The surface this binder covers is mostly helical, with a charged patch, a stretch of aliphatic and aromatic side chains, and a pair of asparagines offering hydrogen bonds. It belongs to a putative AraC family transcriptional regulator from Dibbivirus, and the sequence here may be just one domain.

Target: MNVSIRAIQAIMENAIEDGKNVRVGNIERALGYYRCSWGEEFSKVTGLTPASYMRYFRMRCICQDLATSKHSLLDIAEYYGRSLSYFCRDFKKLIGMTPGEYRKLNHNGRAVVLHSVFWAYPFLTDFTSFRPLLLK

The binder is a 79-residue miniprotein with two helices and a loop at its N-terminus.

Starting design: PPLPLTRSPEDQARISKLLQRFEELADEFNRRVDAALDRLERDGSEANKEEVYDEIAALREEYQARMQAIMREAIKLAQ

Structure prediction before any mutation:
């Protein structure tokens, strides 16, 4: 049985964009992969473990929301199921600056940060031309 | 530390060009990974699967080196 890594990525990304918390077991049940280990194959294709992929993709969505909306930090944190304090701490750890600082950057500054953090993570979502609004 | 943006319009234009080159490489990388995965869907044998995954790993290393070089230059200009 061939594991479809792209199908797994799509399920992860769609759920995260909808503000849902995704667990590996829910993906396995949705795709019928109970019997096979797909984590190593996923990592070979994406360069990330499944958990890291979901964490990085969620953070990339947050960066997009910061750049393209006026939603408060609290609204964004709650949309992705995070407390404000955890959101700010995790954001600073991964991105290297606070969410407020990132929001104040101009286009080039944000792009430098994004490419420095997310460089070769082949997310399926195209962030250049389309991003779902919070609470579609 | 936060990356301050350069005040020079010339440096801003150079940064924009570097970012465009980075994005073109990322798109090329993704297309080649997708092509390799398409071959895996056509031939799901264990031998082909290992060959495809090895190819993707090699592509990632190659593009990583090129993309990181671009970003080192862009960060220097942004400081």
């Amino acid at each position: 049985m061939n594991v479809s890594i792209r199908a797994i990525q799509a399920i992860m990304e769609n759920a995260i964009e909808d503000g849902k918390n995704v667990r590996v077991g829910n993906i396995e049940r949705a795709l019928g992969y109970y019997r096979c280990s797909w984590g190593e194959e996923f990592s070979k294709v994406t360069g990330l473990t499944p958990a890291s992929y979901m964490r990085y993709f969620r953070m990339r969505c947050i960066c997009q929301d910061l750049a393209t909306s006026k939603h408060s930090l609290l609204d964004i944190a709650e949309y992705y199921g995070r407390s404000l304090s955890y959101f700010c701490r995790d954001f600073k750890k991964l991105i290297g600056m606070t969410p407020g600082e990132y929001r104040k950057l101009n286009h080039n500054g944000r792009a430098v940060v994004l490419h420095s953090v997310f460089w070769a993570y082949p997310f399926l979502t195209d962030f250049t031309s389309f991003r779902p609004l919070l609470l579609k | 530390p936060p990356l301050p943006l350069t005040r020079s319009p010339e440096d801003q234009a150079r940064i924009s060009k570097l970012l465009q080159r980075f994005e073109e490489l990322a798109d090329e990388f993704n297309r080649r990974v997708d092509a390799a995965l398409d071959r895996l869907e056509r031939d799901g044998s264990e031998a082909n699967k290992e060959e495809v995954y090895d190819e993707i790993a090699a592509l990632r290393e190659e593009y990583q080196a090129r993309m990181q070089a671009i970003m080192r230059e862009a960060i220097k200009l942004a400081q």

All the structures and binding outcomes here are computed, and none has been measured. Each mutant is built on the baseline, meaning the best design so far, and compared with it. Edits always refer to the binder.

Do L19Y, Y53F and Q68D make the starting design a better or a worse binder?

Prediction: A far worse binder. Binder Leu19, in the first helix, nestles among target Asn108, Ala111, Val112 and His115. Tyrosine gives up Val112, and binder Gln12 loses a hydrogen bond to target Asn108, suggesting that the ring is too bulky here. In the second helix, Phe53 keeps its predecessor's packing, while Asp68 loses a faint contact with target Trp119.

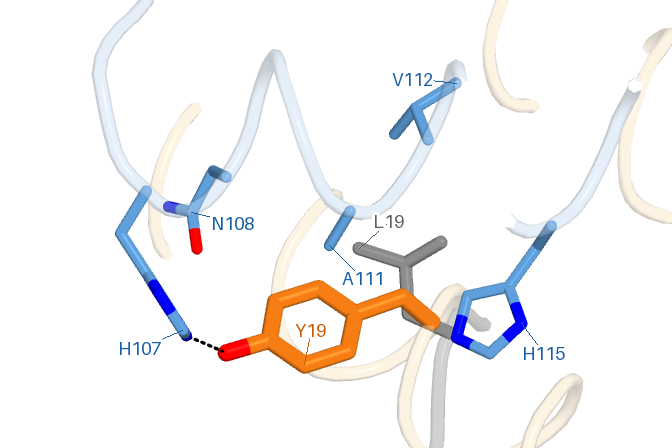
L19Y beside target His107, Asn108, Ala111, Val112 and His115, with the old side chain gray, the new one orange and target residues blue. The close-ups each come from a single predicted structure, whose polar contacts are dashed; the text goes by what most predictions agree on, which may be fewer bonds.

Does binding survive F22L and F29W intact?

Prediction: No, it weakens. Binder Phe22, in the first helix, lies against target His115 and Trp119, but the smaller leucine reaches only His115. Binder Glu23 also loses its hydrogen bond to that histidine. Trp29 merely grazes the target, and new salt bridges to target Arg6 apparently fail to compensate.

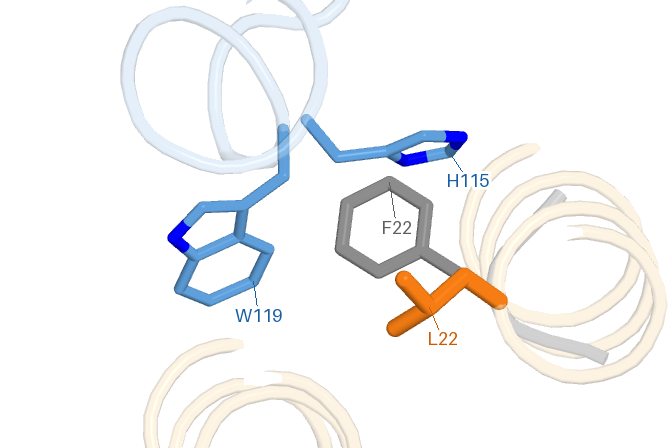
F22L with target His115 and Trp119.

Do L5E, R60V and M71F bring stronger binding than the baseline's?

Prediction: No, binding weakens sharply. Binder Arg60, in the second helix, hydrogen-bonds to the backbone of target Val45 and Thr46. Valine's side chain cannot do this, and rests on target Pro122 and Phe123 instead. In the binder's loop, Glu5 abandons leucine's contacts with target Asn106, Asn108 and Gly109. Phe71 trades target Val112 and His115 for Ser116 and Trp119. Any of the three could contribute.

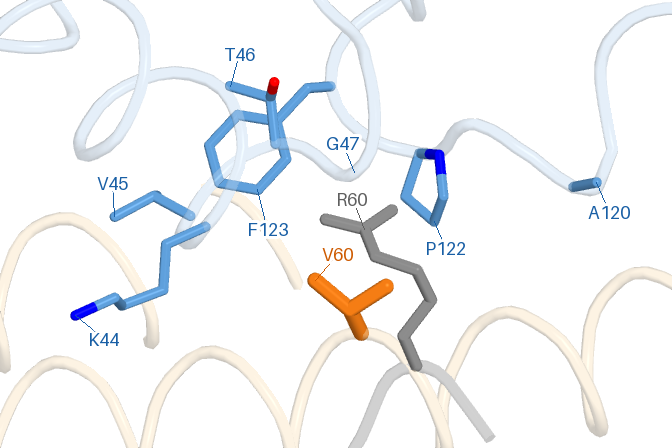
R60V with target Lys44, Val45, Thr46, Gly47, Ala120, Pro122 and Phe123.

What is the verdict on L5H, D34S and L37T: a help, a hindrance or neither?

Prediction: A hindrance. Serine removes the salt bridge between Asp34, in the binder's first helix, and target Arg6. Nearby, Thr37 keeps leucine's contact with target Val45 but loses that same arginine. In the loop, His5 only brushes target Asn106, so the mutant sheds both charge pairing and packing.

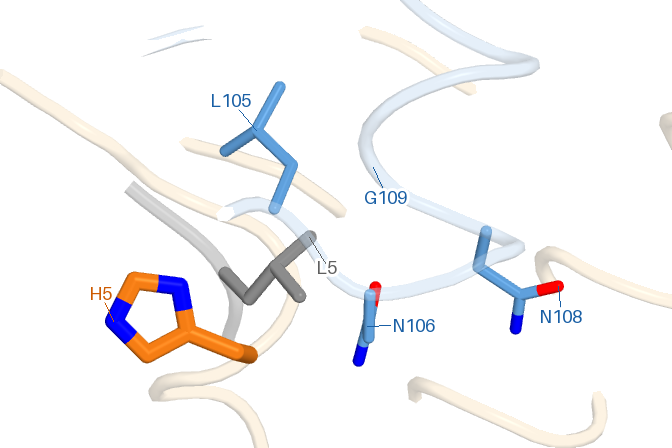
L5H with target Leu105, Asn106, Asn108 and Gly109.

Is the version with P1M, T6S and F22Y a better binder than the baseline?

Prediction: No, they're on par. Binder Tyr22 stays against target His115 and exchanges packing on Trp119 for hydrogen bonds to the backbone of His115 and Ala120, plausibly an even trade. Binder Met1 adds a backbone hydrogen bond to target Gly96, while Ser6, like the threonine before it, makes no lasting contact. These edits are not kept.

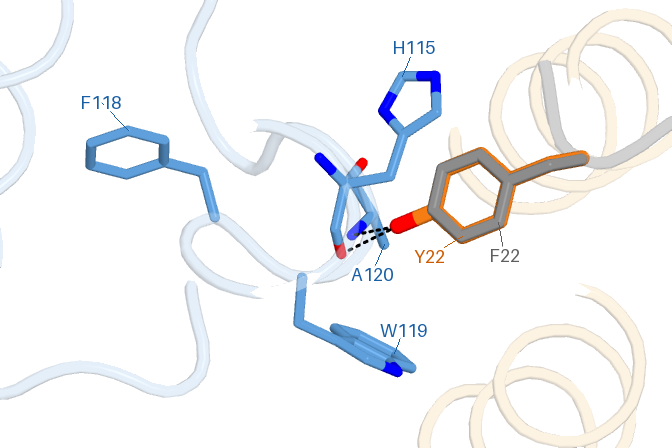
F22Y with target His115, Phe118, Trp119 and Ala120.

Now judge F22R, F29I and V33I: does binding drop?

Prediction: Yes, it drops steeply. Binder Arg22 hydrogen-bonds to target His115 and Thr125 but leaves Trp119, and a flexible, charged chain may be a poor substitute for an aromatic ring. Further along the first helix, Ile29 loses a light touch on target Ala120, while Ile33 gains target Phe123. Binder Glu23 again loses its hydrogen bond to target His115.

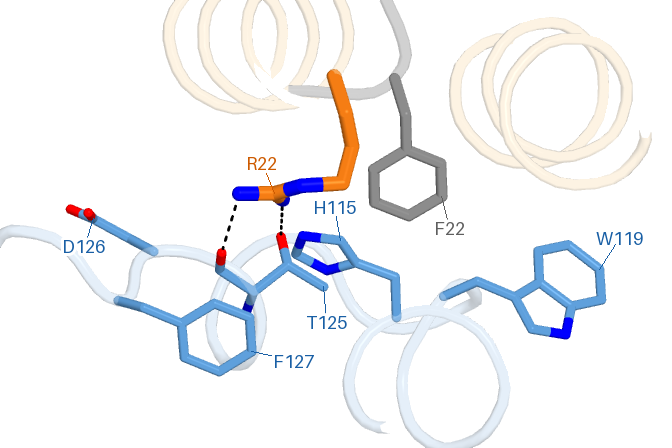
F22R with target His115, Trp119, Thr125, Asp126 and Phe127.

Do D34N, I56L and M71R give a better or a worse binder?

Prediction: A worse binder. Neutral Asn34 replaces the salt bridge to target Arg6 with a backbone hydrogen bond, although binder Asp38 and Glu41 now pair with that arginine. In the second helix, Leu56 still touches target Val45, but Arg71 leaves target Val112 and His115 for Ser116. A charged group probably fits methionine's rather greasy spot poorly.

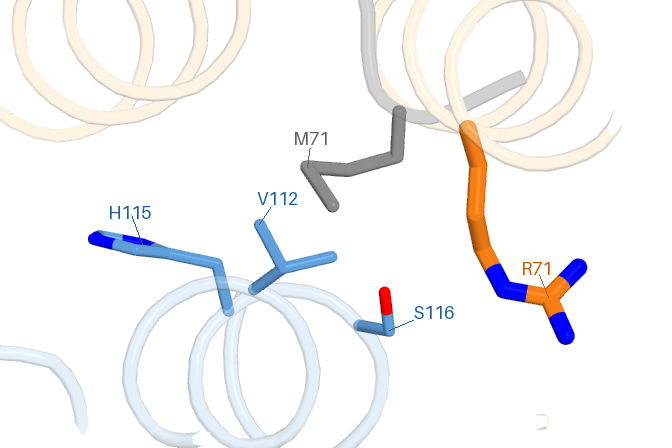
M71R with target Val112, His115 and Ser116.

Does binding come through L3M and Y53H intact?

Prediction: Yes, intact and about level. Binder His53 retains tyrosine's packing against target Glu41 and Lys44, losing Val45 but adding a hydrogen bond to that glutamate. A smaller polar ring seems acceptable on this charged patch. In the loop, Met3 moves from target Val112 to Met97 and Val113. The starting design remains the baseline.

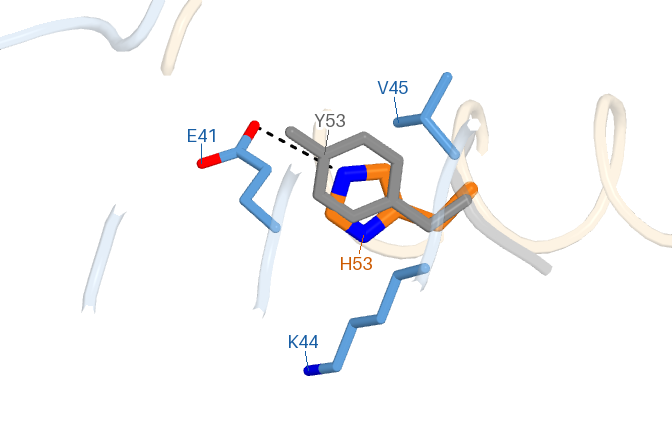
Y53H with target Glu41, Lys44 and Val45.

Does stronger binding result from F22I, N30F and K49S?

Prediction: No, binding weakens. In the first helix, Phe30 adds target Phe123 to asparagine's contact with Pro122, a reasonable hydrophobic match. However, Ile22 loses target Trp119, just as leucine did, and Ser49 removes the second helix's salt bridge to target Glu41. Those losses may outweigh the added packing.

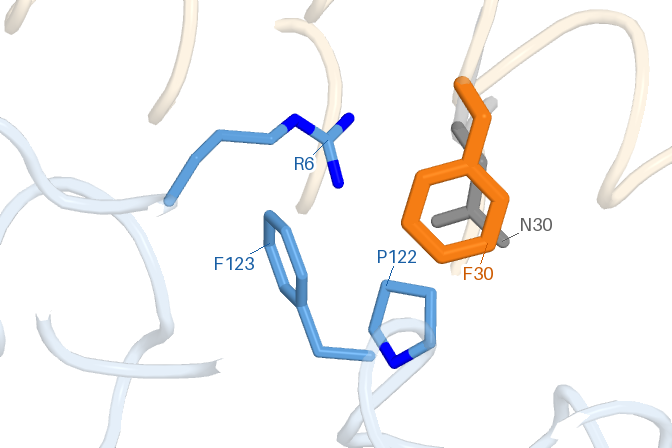
N30F with target Arg6, Pro122 and Phe123.

Are L19W and G44T a help, a hindrance or neither?

Prediction: A major hindrance. Binder Trp19 keeps target Ala111, Val112 and His115 but loses Asn108, and binder Gln12 and Ser16 both lose hydrogen bonds to that asparagine. As with tyrosine, a large ring at position 19 appears to unsettle its neighbors. Thr44, in the loop between the binder's helices, makes fuller contact with target Asn2 than glycine does.

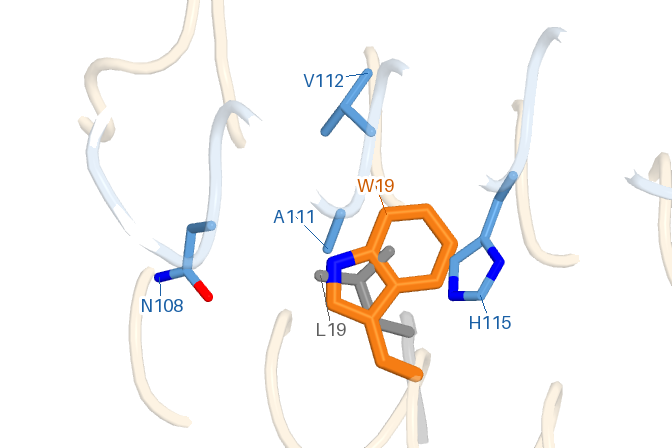
L19W with target Asn108, Ala111, Val112 and His115.

Is the mutant carrying Q12E, E23Y and Q64A a better binder than the baseline?

Prediction: Yes, it's the better binder. In the first helix, Glu12 keeps glutamine's hydrogen bonds to target Asn108 and adds Asn106, its carboxylate being a good acceptor for asparagine amides. Tyr23 preserves the hydrogen bond and packing with target His115 while reaching Thr128. In the second helix, Ala64 still meets target Trp119 despite its size. No edit can be credited alone, and all three enter the baseline.

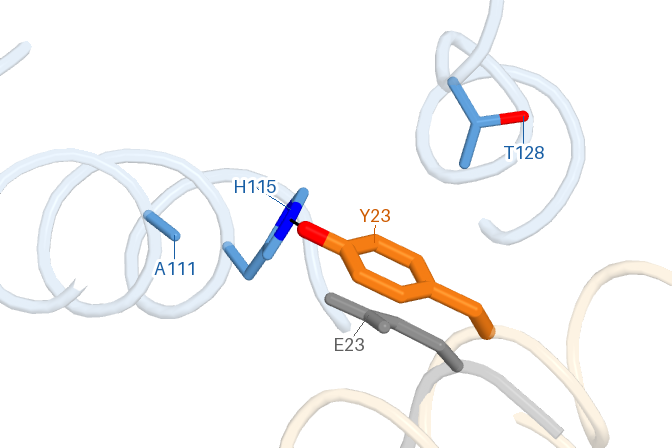
E23Y with target Ala111, His115 and Thr128.

Consider P4K and A74E: does binding drop?

Prediction: No, it climbs. Binder Ala74, late in the second helix, scarcely reaches target Val112. The longer glutamate lies against both Val112 and His115 and hydrogen-bonds to the histidine. Lys4 only skims target Leu105, as proline does, so Glu74 is the likelier explanation, though it is not tested alone. Both edits are carried forward.

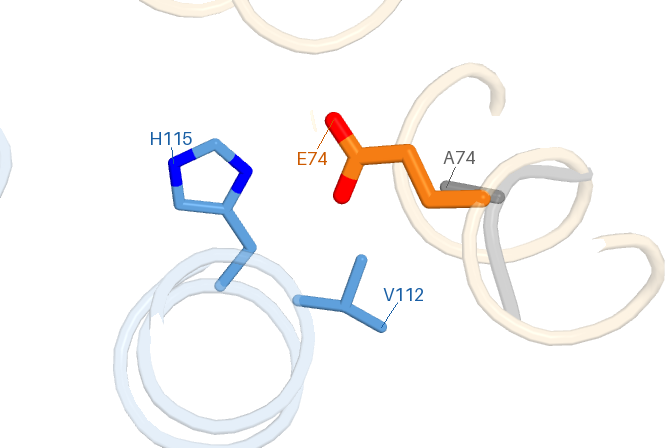
A74E with target Val112 and His115.

Do R7Q and D27T turn this baseline into a better or a worse binder?

Prediction: A much worse binder. Arg7, in the binder's loop, hydrogen-bonds to target Asn106, whereas the shorter glutamine finds no stable partner. Binder Glu12 and Ser16 also lose hydrogen bonds to target Asn108. Thr27 removes a negative charge near target Asp126, which ought to be welcome, but the disruption around the asparagines seems to matter more.

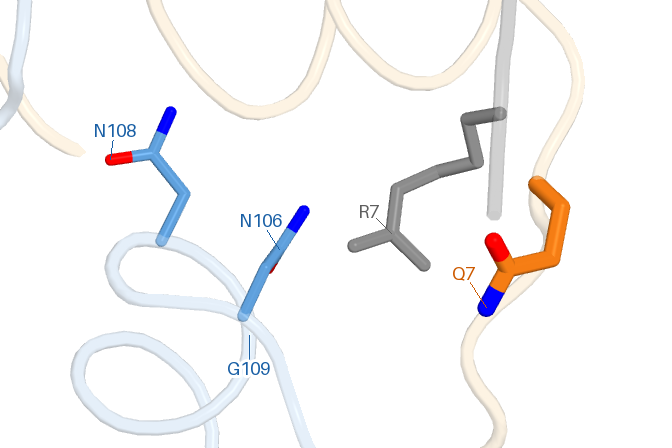
R7Q with target Asn106, Asn108 and Gly109.

Does binding survive E12F, F22L and I75V intact?

Prediction: No, it weakens greatly. Binder Phe12 cannot reproduce glutamate's hydrogen bonds to target Asn106 and Asn108, and settles against Leu135. Leu22 holds target His115 but loses Trp119 and Thr125, while Val75 gives up marginal contacts with target Val112 and Ser116. The whole binder also shifts on the target, making blame hard to divide.

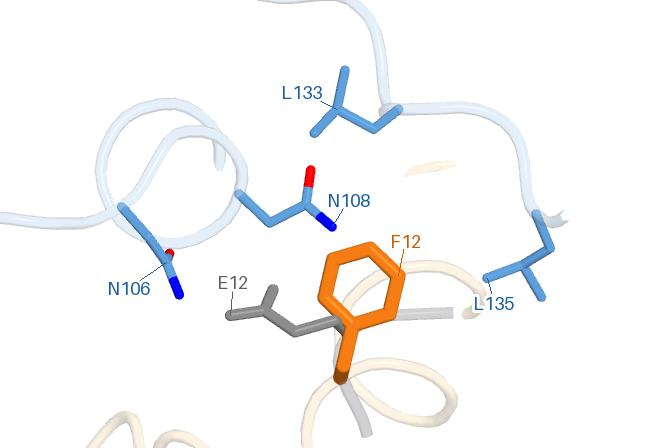
E12F with target Asn106, Asn108, Leu133 and Leu135.

Do L3I, S16A and K49I bring stronger binding than the baseline's?

Prediction: No, binding weakens. Ala16, in the binder's first helix, lacks the hydroxyl that bonds to target Asn108. Ile49 touches target Asn2 but forfeits lysine's salt bridge to target Glu41. In the loop, Ile3 swaps target Gly109 and Val112 for Leu105. Fresh packing around target Pro132 apparently does not repay the lost polar contacts.

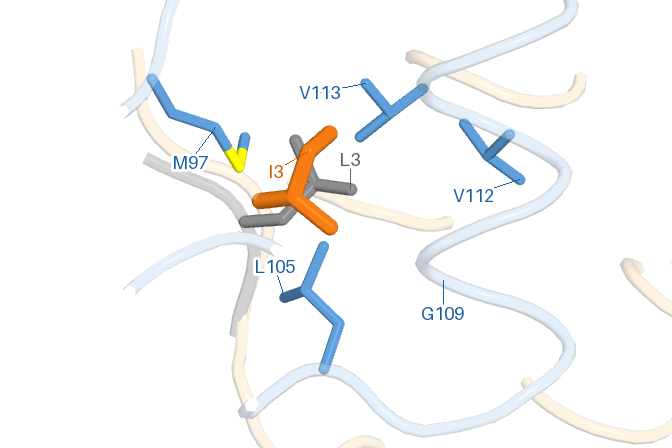
L3I with target Met97, Leu105, Gly109, Val112 and Val113.

What is the verdict on L3R and M67Q: help, hindrance or neither?

Prediction: A large hindrance. Met67, in the binder's second helix, spans target Trp119, Pro122 and Thr125, while polar glutamine only grazes the tryptophan. Arg3 loses leucine's hold on target Gly109 and Val112 without finding another. Both edits remove hydrophobic packing, a likely source of the decline.

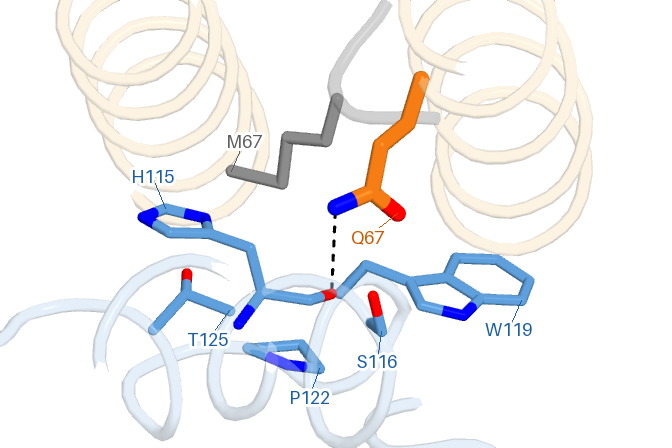
M67Q with target His115, Ser116, Trp119, Pro122 and Thr125.

Is the version with M67L and Q68R a better binder than the baseline?

Prediction: No, it's a far poorer binder. Leu67 is hydrophobic, yet like glutamine it loses target Pro122 and Thr125 and hardly reaches Trp119. This suggests that methionine's long, unbranched shape matters. Arg68 keeps glutamine's contact with target Trp119, though its added charge may play a part, and binder Phe22 loses contact with the same tryptophan.

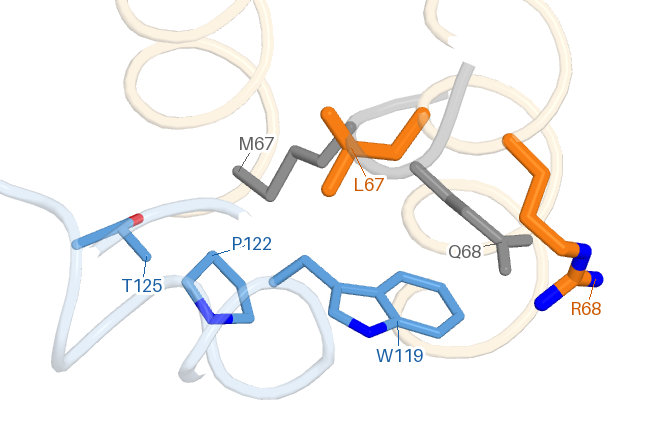
M67L and Q68R with target Trp119, Pro122 and Thr125.

The best design overall carries P4K, Q12E, E23Y, Q64A and A74E. It is predicted to bind better than the starting design, and its interface is modelled with confidence.

Final design: PPLKLTRSPEDEARISKLLQRFYELADEFNRRVDAALDRLERDGSEANKEEVYDEIAALREEYAARMQAIMREEIKLAQ

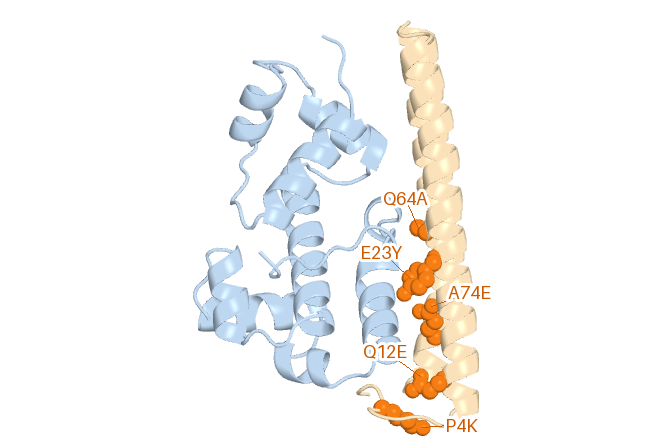
The final complex, with the target pale blue, the binder pale orange and side chains that differ from the start as orange spheres.

So what does this target want? Because the edits come in groups, the lessons for single positions are inferences. Around target Asn106 and Asn108, the predictions favor hydrogen-bonding partners: binder Arg7, Glu12 and Ser16. Beside them, they favor moderately sized hydrophobic side chains, with leucine at binder positions 5 and 19 and leucine or methionine at 3.

Around target His115 and Trp119, they favor phenylalanine or tyrosine at binder position 22 and flexible methionines at 67 and 71. Binder Tyr23 and Glu74, each part of a predicted improvement, both contact that histidine. On the charged patch, the preferred design pairs binder Asp34 with target Arg6 and binder Lys49 with target Glu41. A polar ring suits binder position 53, while Arg60 bonds to the target's backbone around Val45.

The predictions argue against large rings at binder position 19, nonaromatic residues at 22, glutamine or leucine at 67, and giving up established salt bridges or the hydrogen bonds to the two asparagines. The edits they reward largely keep a position's existing partners while reaching for another.